The target is a transcriptional regulator of the Rrf2 family. Its site is a surface of helices and adjoining loops, where aromatic side chains lie among charged and polar ones.

Target sequence: MRITTKGRYALRAVSQLAANYTDKPISIRELAEMEDLSPEFLEQIFYKLRKAGLINSTRGPGGGFSLNRPPEEISITEIFDAVGEGMNLAPCAVEGTNPCNHPGCITHSVWVKASDHLKEYFSNISIKDIVEANPVKV

The starting binder, a helical miniprotein of 81 residues: DEEEFLKRKFSGPIYRLAEKYRDEFKRYEERGEKDLFQKALRNAMEEFRNLLRENGVSDDEDAIAFLRSQFFDALMELAAQ

The predicted pose of the binder on its target:
């Protein structure tokens, strides 16, 4: 398992919004040019982010998208959940699906615990932490 | 509800269409090739719009947005296999 393009591009897009949090909204076109990303892909990511309540849209001249909350209040896990980026290291670690029905199965608990640790790690990183540690170009 | 009805009606056609594009999107995920992604996505979305038009969904913006999100999820899920 690896973090896919969906999760990576979502983080880059949200990080740009965070870097300009107090500025004017950013359009899909502007963001796609800034990050060298497909506008069509960003539209789908932003649909999910908006449905999750993480971003707002503004119509008209000077319109675009902006974060709905301060960057320090938004974790990586929230972004991944919003776009459907899975953080499970094995199929048996997927919530509510496949407990190993194997007396003394050693490896199942390893994958569940490792996956939980990964989710906790991302849950403790805010978008503000990312922007401050790795300043994005303006 | 409306979304559950749409999902039931279109899940089969959506996955069949997404399977057509699986290998192209899988290459994008493996290589990060922007040009391949854009071409495949443009073509996939055009066929998706035709699918909706043929099934009388072309005037319902909320239904279109929901089904497009379902199609996008199918594309990404298949590409990640």
């Amino acid at each position: 398992m690896r973090i896919t393009t969906k999760g990576r591009y979502a983080l880059r897009a949200v990080s740009q919004l965070a870097a300009n949090y107090t500025d004017k909204p950013i359009s899909i076109r502007e963001l796609a040019e800034m990050e060298d990303l497909s506008p069509e892909f960003l539209e789908q990511i932003f649909y999910k982010l908006r449905k999750a309540g993480l971003i707002n849209s503004t119509r008209g001249p000077g319109g675009g998208f902006s974060l709905n909350r301060p960057p320090e209040e938004i974790s990586i896990t929230e972004i991944f959940d919003a776009v459907g980026e899975g953080m499970n290291l094995a199929p048996c670690a997927v919530e509510g699906t496949n407990p190993c029905n194997h007396p003394g199965c050693i490896t199942h608990s390893v994958w569940v615990k490792a996956s939980d640790h990964l989710k906790e790690y991302f849950s403790n990183i805010s978008i503000k932490d990312i922007v401050e540690a790795n300043p994005v170009k303006v | 509800d409306e979304e559950e009805f749409l999902k039931r009606k279109f899940s089969g056609p959506i996955y069949r269409l997404a399977e057509k594009y699986r290998d192209e999107f899988k290459r994008y995920e493996e290589r990060g090739e922007k040009d391949l992604f854009q071409k495949a996505l443009r073509n996939a979305m055009e066929e998706f719009r035709n699918l909706l038009r043929e099934n009388g969904v072309s005037d319902d913006e909320d239904a279109i947005a929901f089904l497009r999100s379902q199609f996008f999820d199918a594309l990404m899920e298949l590409a990640a296999q």

All structures and outcomes here are computed from models of the interface, with nothing measured. Every substitution is in the binder, and each mutant is built on and compared with the reference, the best design so far.

Would glutamine in place of Tyr28 make the binder better? Probably not; it looks worse. In the first helix, Tyr28 rests against the target's Thr5 and Tyr9 and hydrogen-bonds to the latter. The mutant cannot be placed reliably, perhaps because glutamine lacks the ring's broad surface.

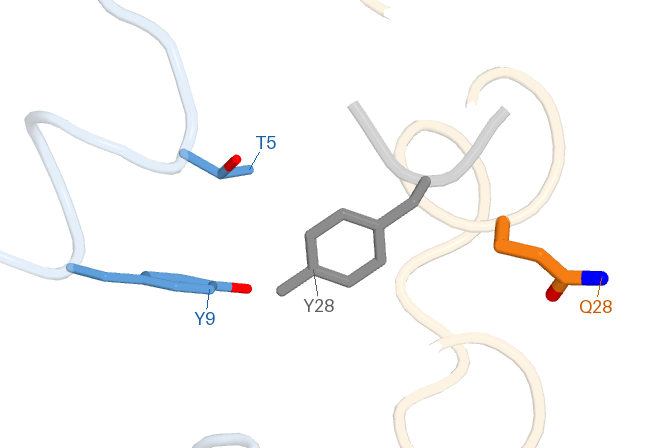
Glutamine (new, orange) in place of Tyr28 (old, gray), with target Thr5 and Tyr9 (blue). Throughout, dashed lines are the polar contacts of just the one model drawn; the discussion ignores those that don't recur across predictions.

Is the mutant with tyrosine in place of Phe72 predicted to bind more strongly? No, it appears to bind more weakly. Phe72, in the third helix, lies against target Phe41 and Gln44. No dependable pose emerges with tyrosine, whose hydroxyl may be costly to bury.

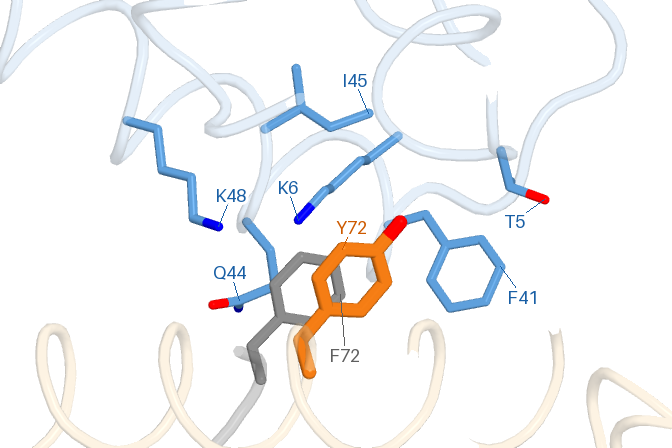
Tyrosine in place of Phe72, with target Phe41 and Gln44.

How does the mutant with phenylalanine in place of Gln38 and alanine in place of Leu41 fare? It is predicted to fare better, and becomes the reference. In the second helix, Phe38 covers target Leu37 and Ser38, where glutamine meets only the serine. Position 41 switches from target Glu40 to target Phe41, a ring that binder Phe25 and Met45 now also reach. A smaller side chain may let the helices close around that ring, though neither substitution is tested alone.

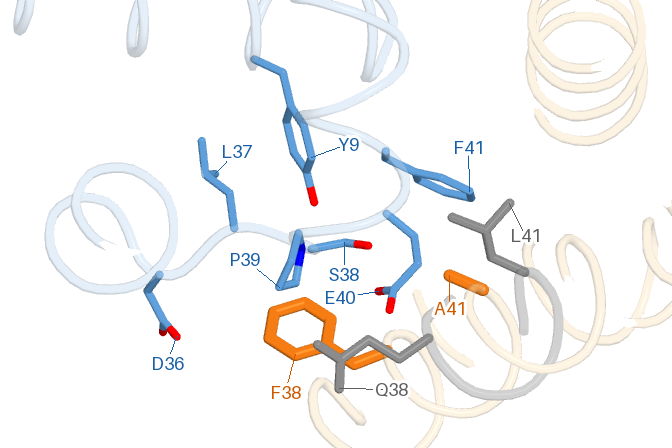
Phenylalanine and alanine in place of Gln38 and Leu41, with target Leu37, Ser38 and Phe41.

Do lysine in place of Glu3 and glutamate in place of Ser69 strengthen or weaken the complex? They weaken it, by prediction. Glu3 forms a salt bridge with target Lys51, while Ser69 touches target Tyr47 and hydrogen-bonds to target Gln44 and Lys48. The mutant's placement is uncertain; repulsion at position 3 or crowding at 69 could be responsible.

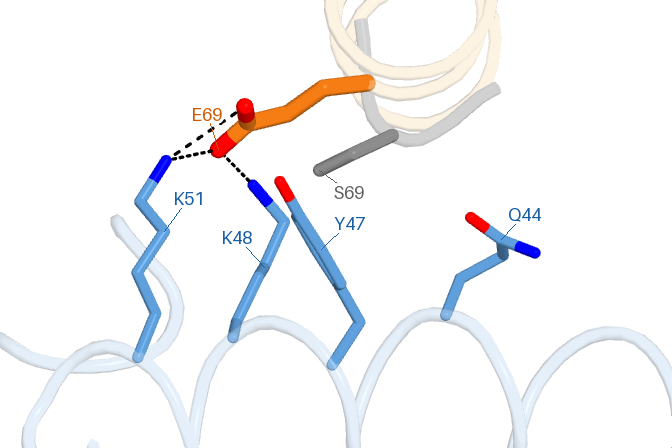
Glutamate in place of Ser69, with target Gln44, Tyr47 and Lys48.

Is it bad news to put tyrosine in place of Phe37, leucine in place of Asp73 and isoleucine in place of Met76? Yes, predicted binding suffers greatly. Phe37 and Met76 both contact target Phe41, and Asp73 pairs with target Lys6 and Lys48. No convincing pose remains. Leucine cannot form those salt bridges, but any of the three changes may contribute.

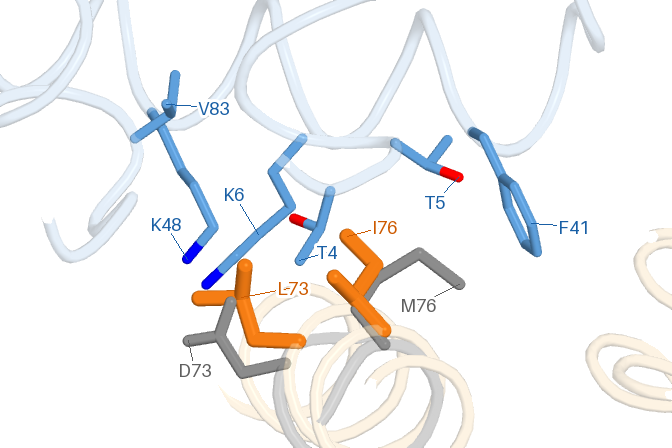
Leucine and isoleucine in place of Asp73 and Met76, laid onto the reference pose, with target Lys6, Phe41 and Lys48.

Would methionine in place of Phe25, arginine in place of Phe37 and methionine in place of Phe38 improve the binder? Probably not; it looks far worse. The first two rings meet target Phe41, and the third covers target Leu37 and Ser38. The mutant has no trustworthy pose, plausibly because it strips aromatic packing and brings charge into a nonpolar cluster.

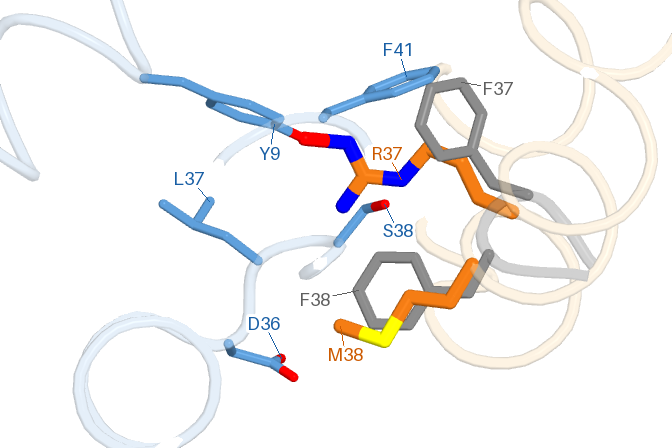
Arginine and methionine in place of Phe37 and Phe38, with target Leu37, Ser38 and Phe41.

Is phenylalanine in place of Lys34 predicted to tighten binding? No, binding appears weaker. Lys34 forms a salt bridge with Asp36 in a target loop, whereas the ring only grazes target Thr5, Arg8 and Tyr9. Binder Phe25, Ala41 and Met45 also leave target Phe41, although Phe38 reaches it. The charge pair may help position the second helix.

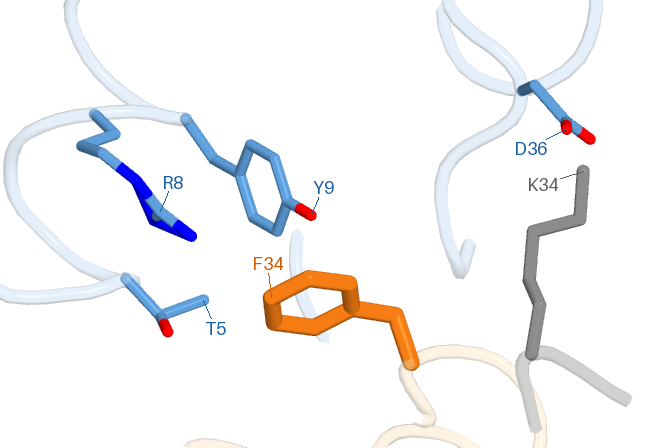
Phenylalanine in place of Lys34, with target Arg8, Tyr9 and Asp36.

How do tryptophan in place of Ala41 and tyrosine in place of Ser69 fare? They fare worse in the prediction. Trp41 extends beyond target Phe41 to Glu40 and Gln44, and Tyr69 trades serine's hydrogen bonds for one to the backbone of target Val83. Binder Phe25 and Met45, however, lose target Phe41, suggesting that the added bulk displaces useful neighbours.

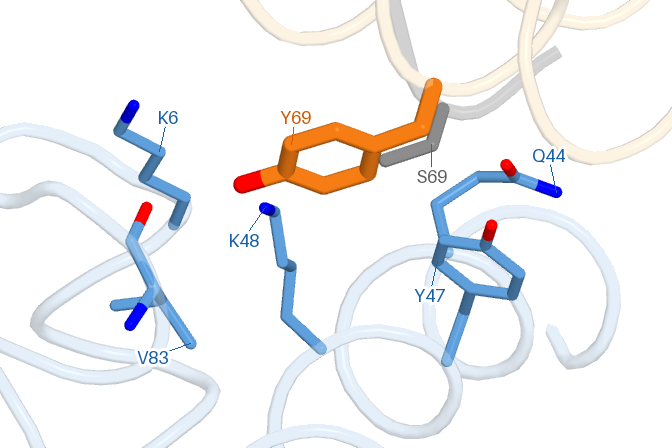
Tyrosine in place of Ser69, with target Tyr47, Lys48 and Val83.

Does arginine in place of Met45 strengthen or weaken the complex? It is predicted to do neither, so the reference stays. Methionine lies against target Phe41 and Gln44; arginine instead touches target Glu40 and forms a salt bridge with target Glu43. Elsewhere, binder Tyr28 gains target Tyr9 while Asp73 loses target Lys6. Gains and losses seem to cancel.

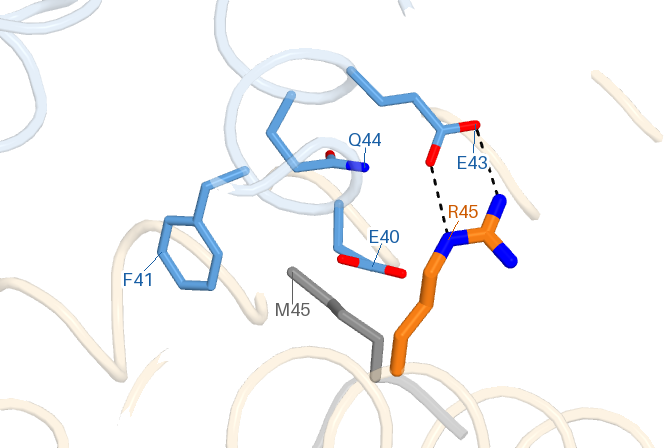
Arginine in place of Met45, with target Glu40, Phe41 and Glu43.

Are tyrosine in place of Arg42 and glutamate in place of Ser69 bad news? Yes, modelled binding suffers badly. Arg42 lies along target Glu40, a favourable match of charges, and Ser69 fits beside target Tyr47 and Lys48. Again a mutant carrying Glu69 cannot be placed with confidence, but its share of the harm is unknown.

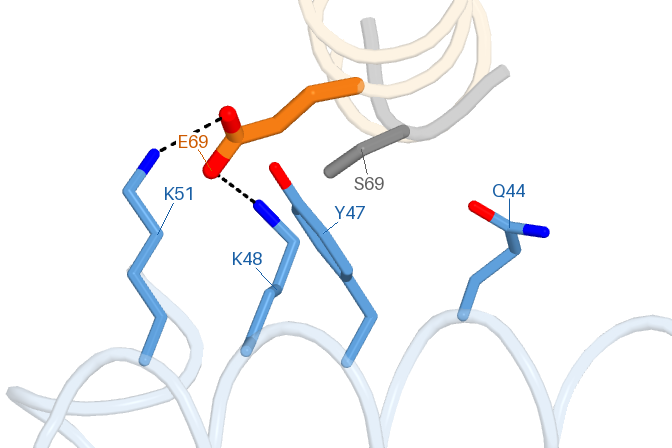
Glutamate in place of Ser69, with target Tyr47, Lys48 and Lys51.

Would histidine in place of Arg68 make the binder better? Probably, yes, and this mutant becomes the reference. The third-helix arginine forms a salt bridge with target Glu43, while histidine merely brushes target Gln44. Binder Phe38 gains target Asp36, and Met45 shifts from target Gln44 to Glu40. These contacts do not clearly explain the gain.

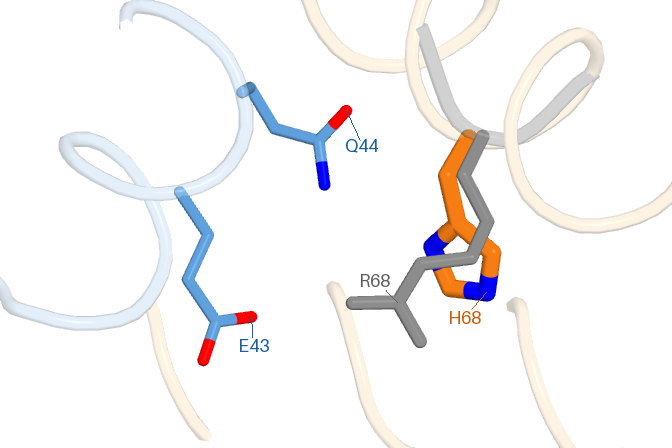
Histidine in place of Arg68, with target Glu43 and Gln44.

Is the mutant with lysine in place of Ser11 and arginine in place of Met45 predicted to bind more strongly? No, it appears to bind more weakly. Position 11 has no lasting target contact either way. Arg45 exchanges packing on target Phe41 for a salt bridge with target Glu43, and binder Phe38 loses target Asp36, possibly a poor trade here.

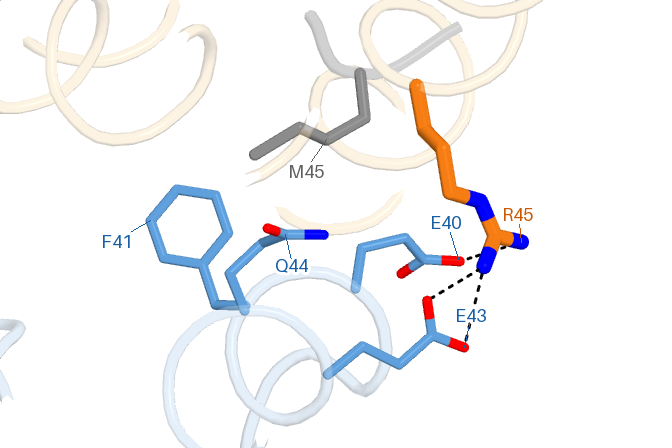
Arginine in place of Met45, with target Phe41 and Glu43.

How does proline in place of Arg42 fare against the reference? It is predicted to fare far worse. Arg42 leans on target Glu40, and the mutant yields no reliable pose. Proline lacks the backbone hydrogen that helical bonding needs, so it probably distorts the second helix.

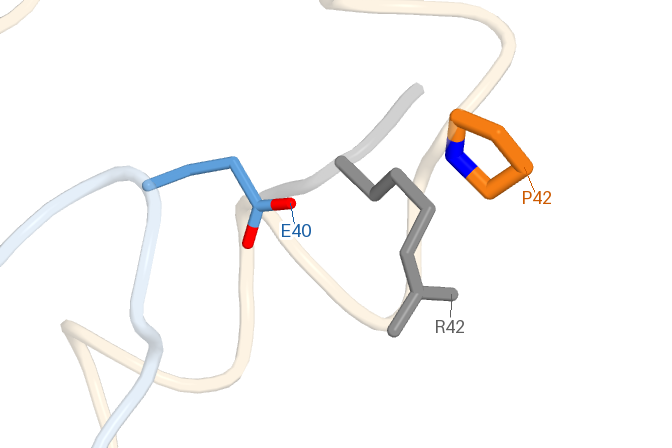
Proline in place of Arg42, laid onto the reference pose, with target Glu40.

Do arginine in place of Glu30, leucine in place of Arg42 and phenylalanine in place of Ala79 strengthen or weaken the complex? They weaken the modelled complex. Leu42 still touches target Glu40 but offers no opposite charge, and positions 30 and 79 make little or no contact before or after. Binder Glu29 loses a hydrogen bond to target Thr5 and its salt bridge with target Arg8, which may contribute.

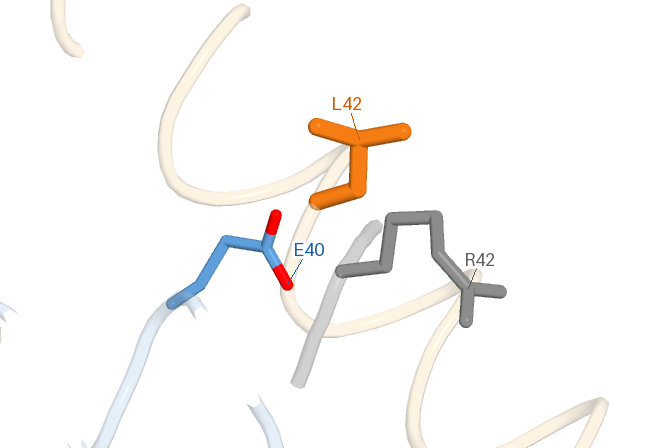
Leucine in place of Arg42, with target Glu40.

Is arginine in place of Met45, alone on the His68 reference, bad news? Yes, predicted binding suffers severely. Arginine again keeps target Glu40, leaves target Phe41 and pairs with target Glu43. The same substitution is neutral alongside Arg68, so its surroundings seem to matter, but the contacts do not explain so large a drop.

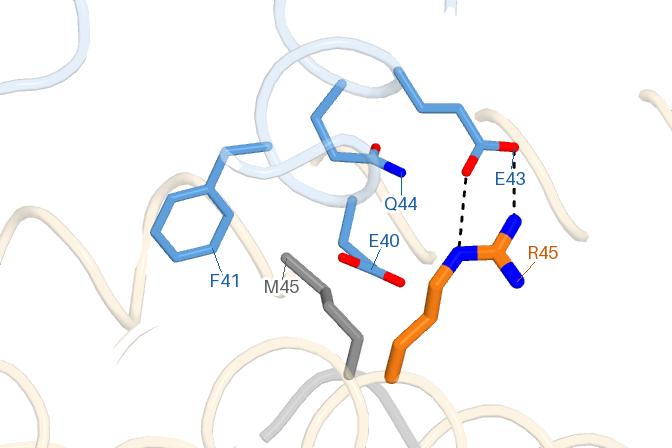
Arginine in place of Met45, with target Glu40, Glu43 and Gln44.

Would arginine in place of Met45, methionine in place of His68 and isoleucine in place of Leu75 make the binder better? Probably, yes; all three carry forward into the reference. Arg45 makes its familiar exchange of target Phe41 for Glu43. His68 and Leu75 only skim target Gln44 and Phe41, respectively, and their replacements make no steady contact. Binder Tyr28 regains packing and a hydrogen bond with target Tyr9, while Ser69 loses its hydrogen bonds. The companion changes may help accommodate arginine, but no single substitution can take the credit.

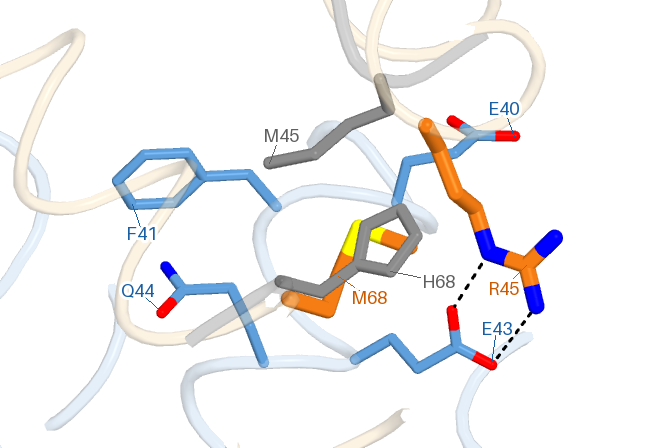
Arginine and methionine in place of Met45 and His68, with target Glu40, Glu43 and Gln44.

Are aspartate in place of Glu29, tyrosine in place of Phe38 and glutamine in place of Met76 predicted to strengthen binding? No, it appears weaker. Asp29 keeps glutamate's polar bonds and adds a salt bridge with target Arg2, but no longer packs against target Thr4 and Thr5. Tyr38 hydrogen-bonds to target Asp36. Gln76 keeps target Phe41, but both it and binder Asp73 lose target Lys6. The new polar bonds apparently do not repay these losses.

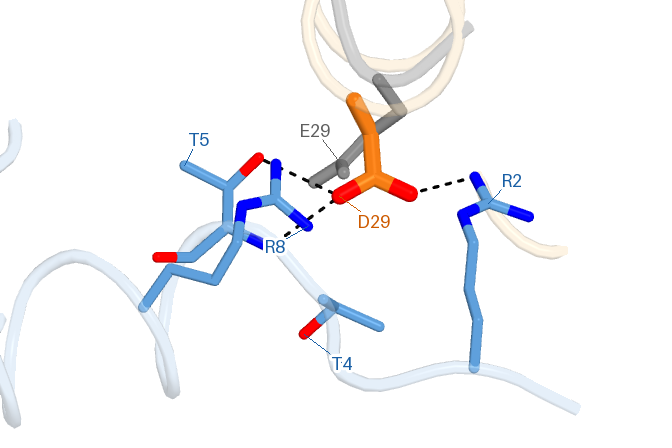
Aspartate in place of Glu29, with target Arg2, Thr5 and Arg8.

How do tyrosine in place of Phe72 and glutamate in place of Asp73 fare? They are predicted to fare worse. Tyr72 retains target Phe41 and Gln44, while Glu73 pairs with target Lys48 but misses target Lys6. The lost bridge may matter, though tyrosine is also unfavourable alone in the starting design.

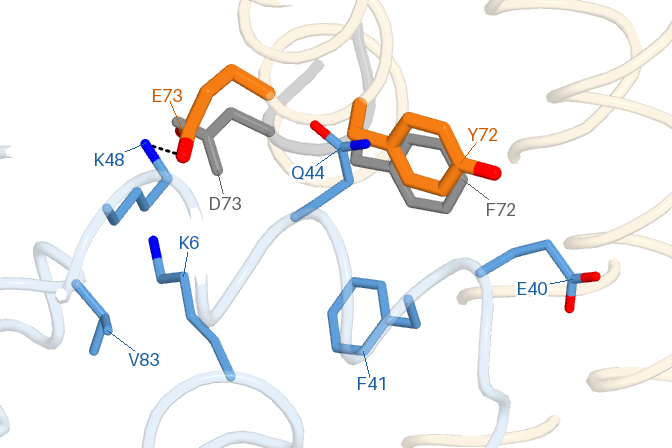
Tyrosine and glutamate in place of Phe72 and Asp73, with target Lys6, Phe41 and Lys48.

The best design overall carries Phe38, Ala41, Arg45, Met68 and Ile75. It is predicted to be far better than the start, with a confidently modelled interface.

Its sequence: DEEEFLKRKFSGPIYRLAEKYRDEFKRYEERGEKDLFFKAARNAREEFRNLLRENGVSDDEDAIAFLMSQFFDAIMELAAQ

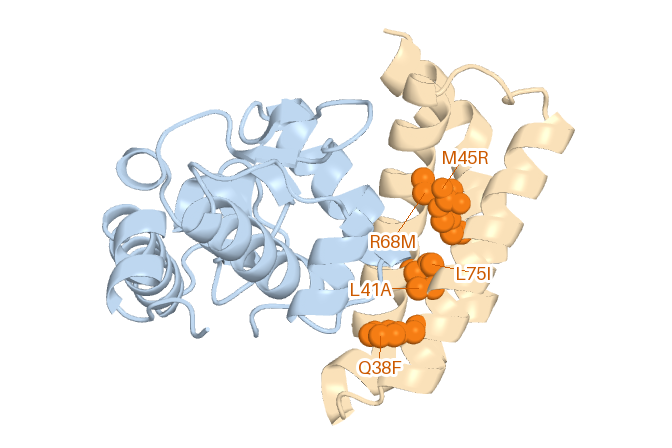
The final complex, with the target pale blue, the binder pale orange and side chains that differ from the start as orange spheres.

The predictions favor a binder that surrounds target Phe41 with nonpolar side chains, here Phe25, Phe37, Phe72 and Met76. They also favor aromatic rings at binder position 28, against target Tyr9, and at 38, over the target loop from Asp36 to Ser38, the latter together with a small residue at binder position 41. Small Ala65 and Ser69 sit against target Tyr47.

Around this centre they favor matched charges: binder Glu3 with target Lys51, Glu29 with target Arg8, Lys34 with target Asp36, Arg42 near target Glu40, and Asp73 with target Lys6 and Lys48. Binder Arg45 pairs with target Glu43 but appears in an improved design only alongside Met68 and Ile75.

They argue against proline in the second helix, tyrosine at binder position 72, an aromatic ring at 34, and bulk at 41 and 69 together. An added salt bridge or hydrogen bond is no guarantee of better predicted binding, so each should be weighed against the packing it displaces.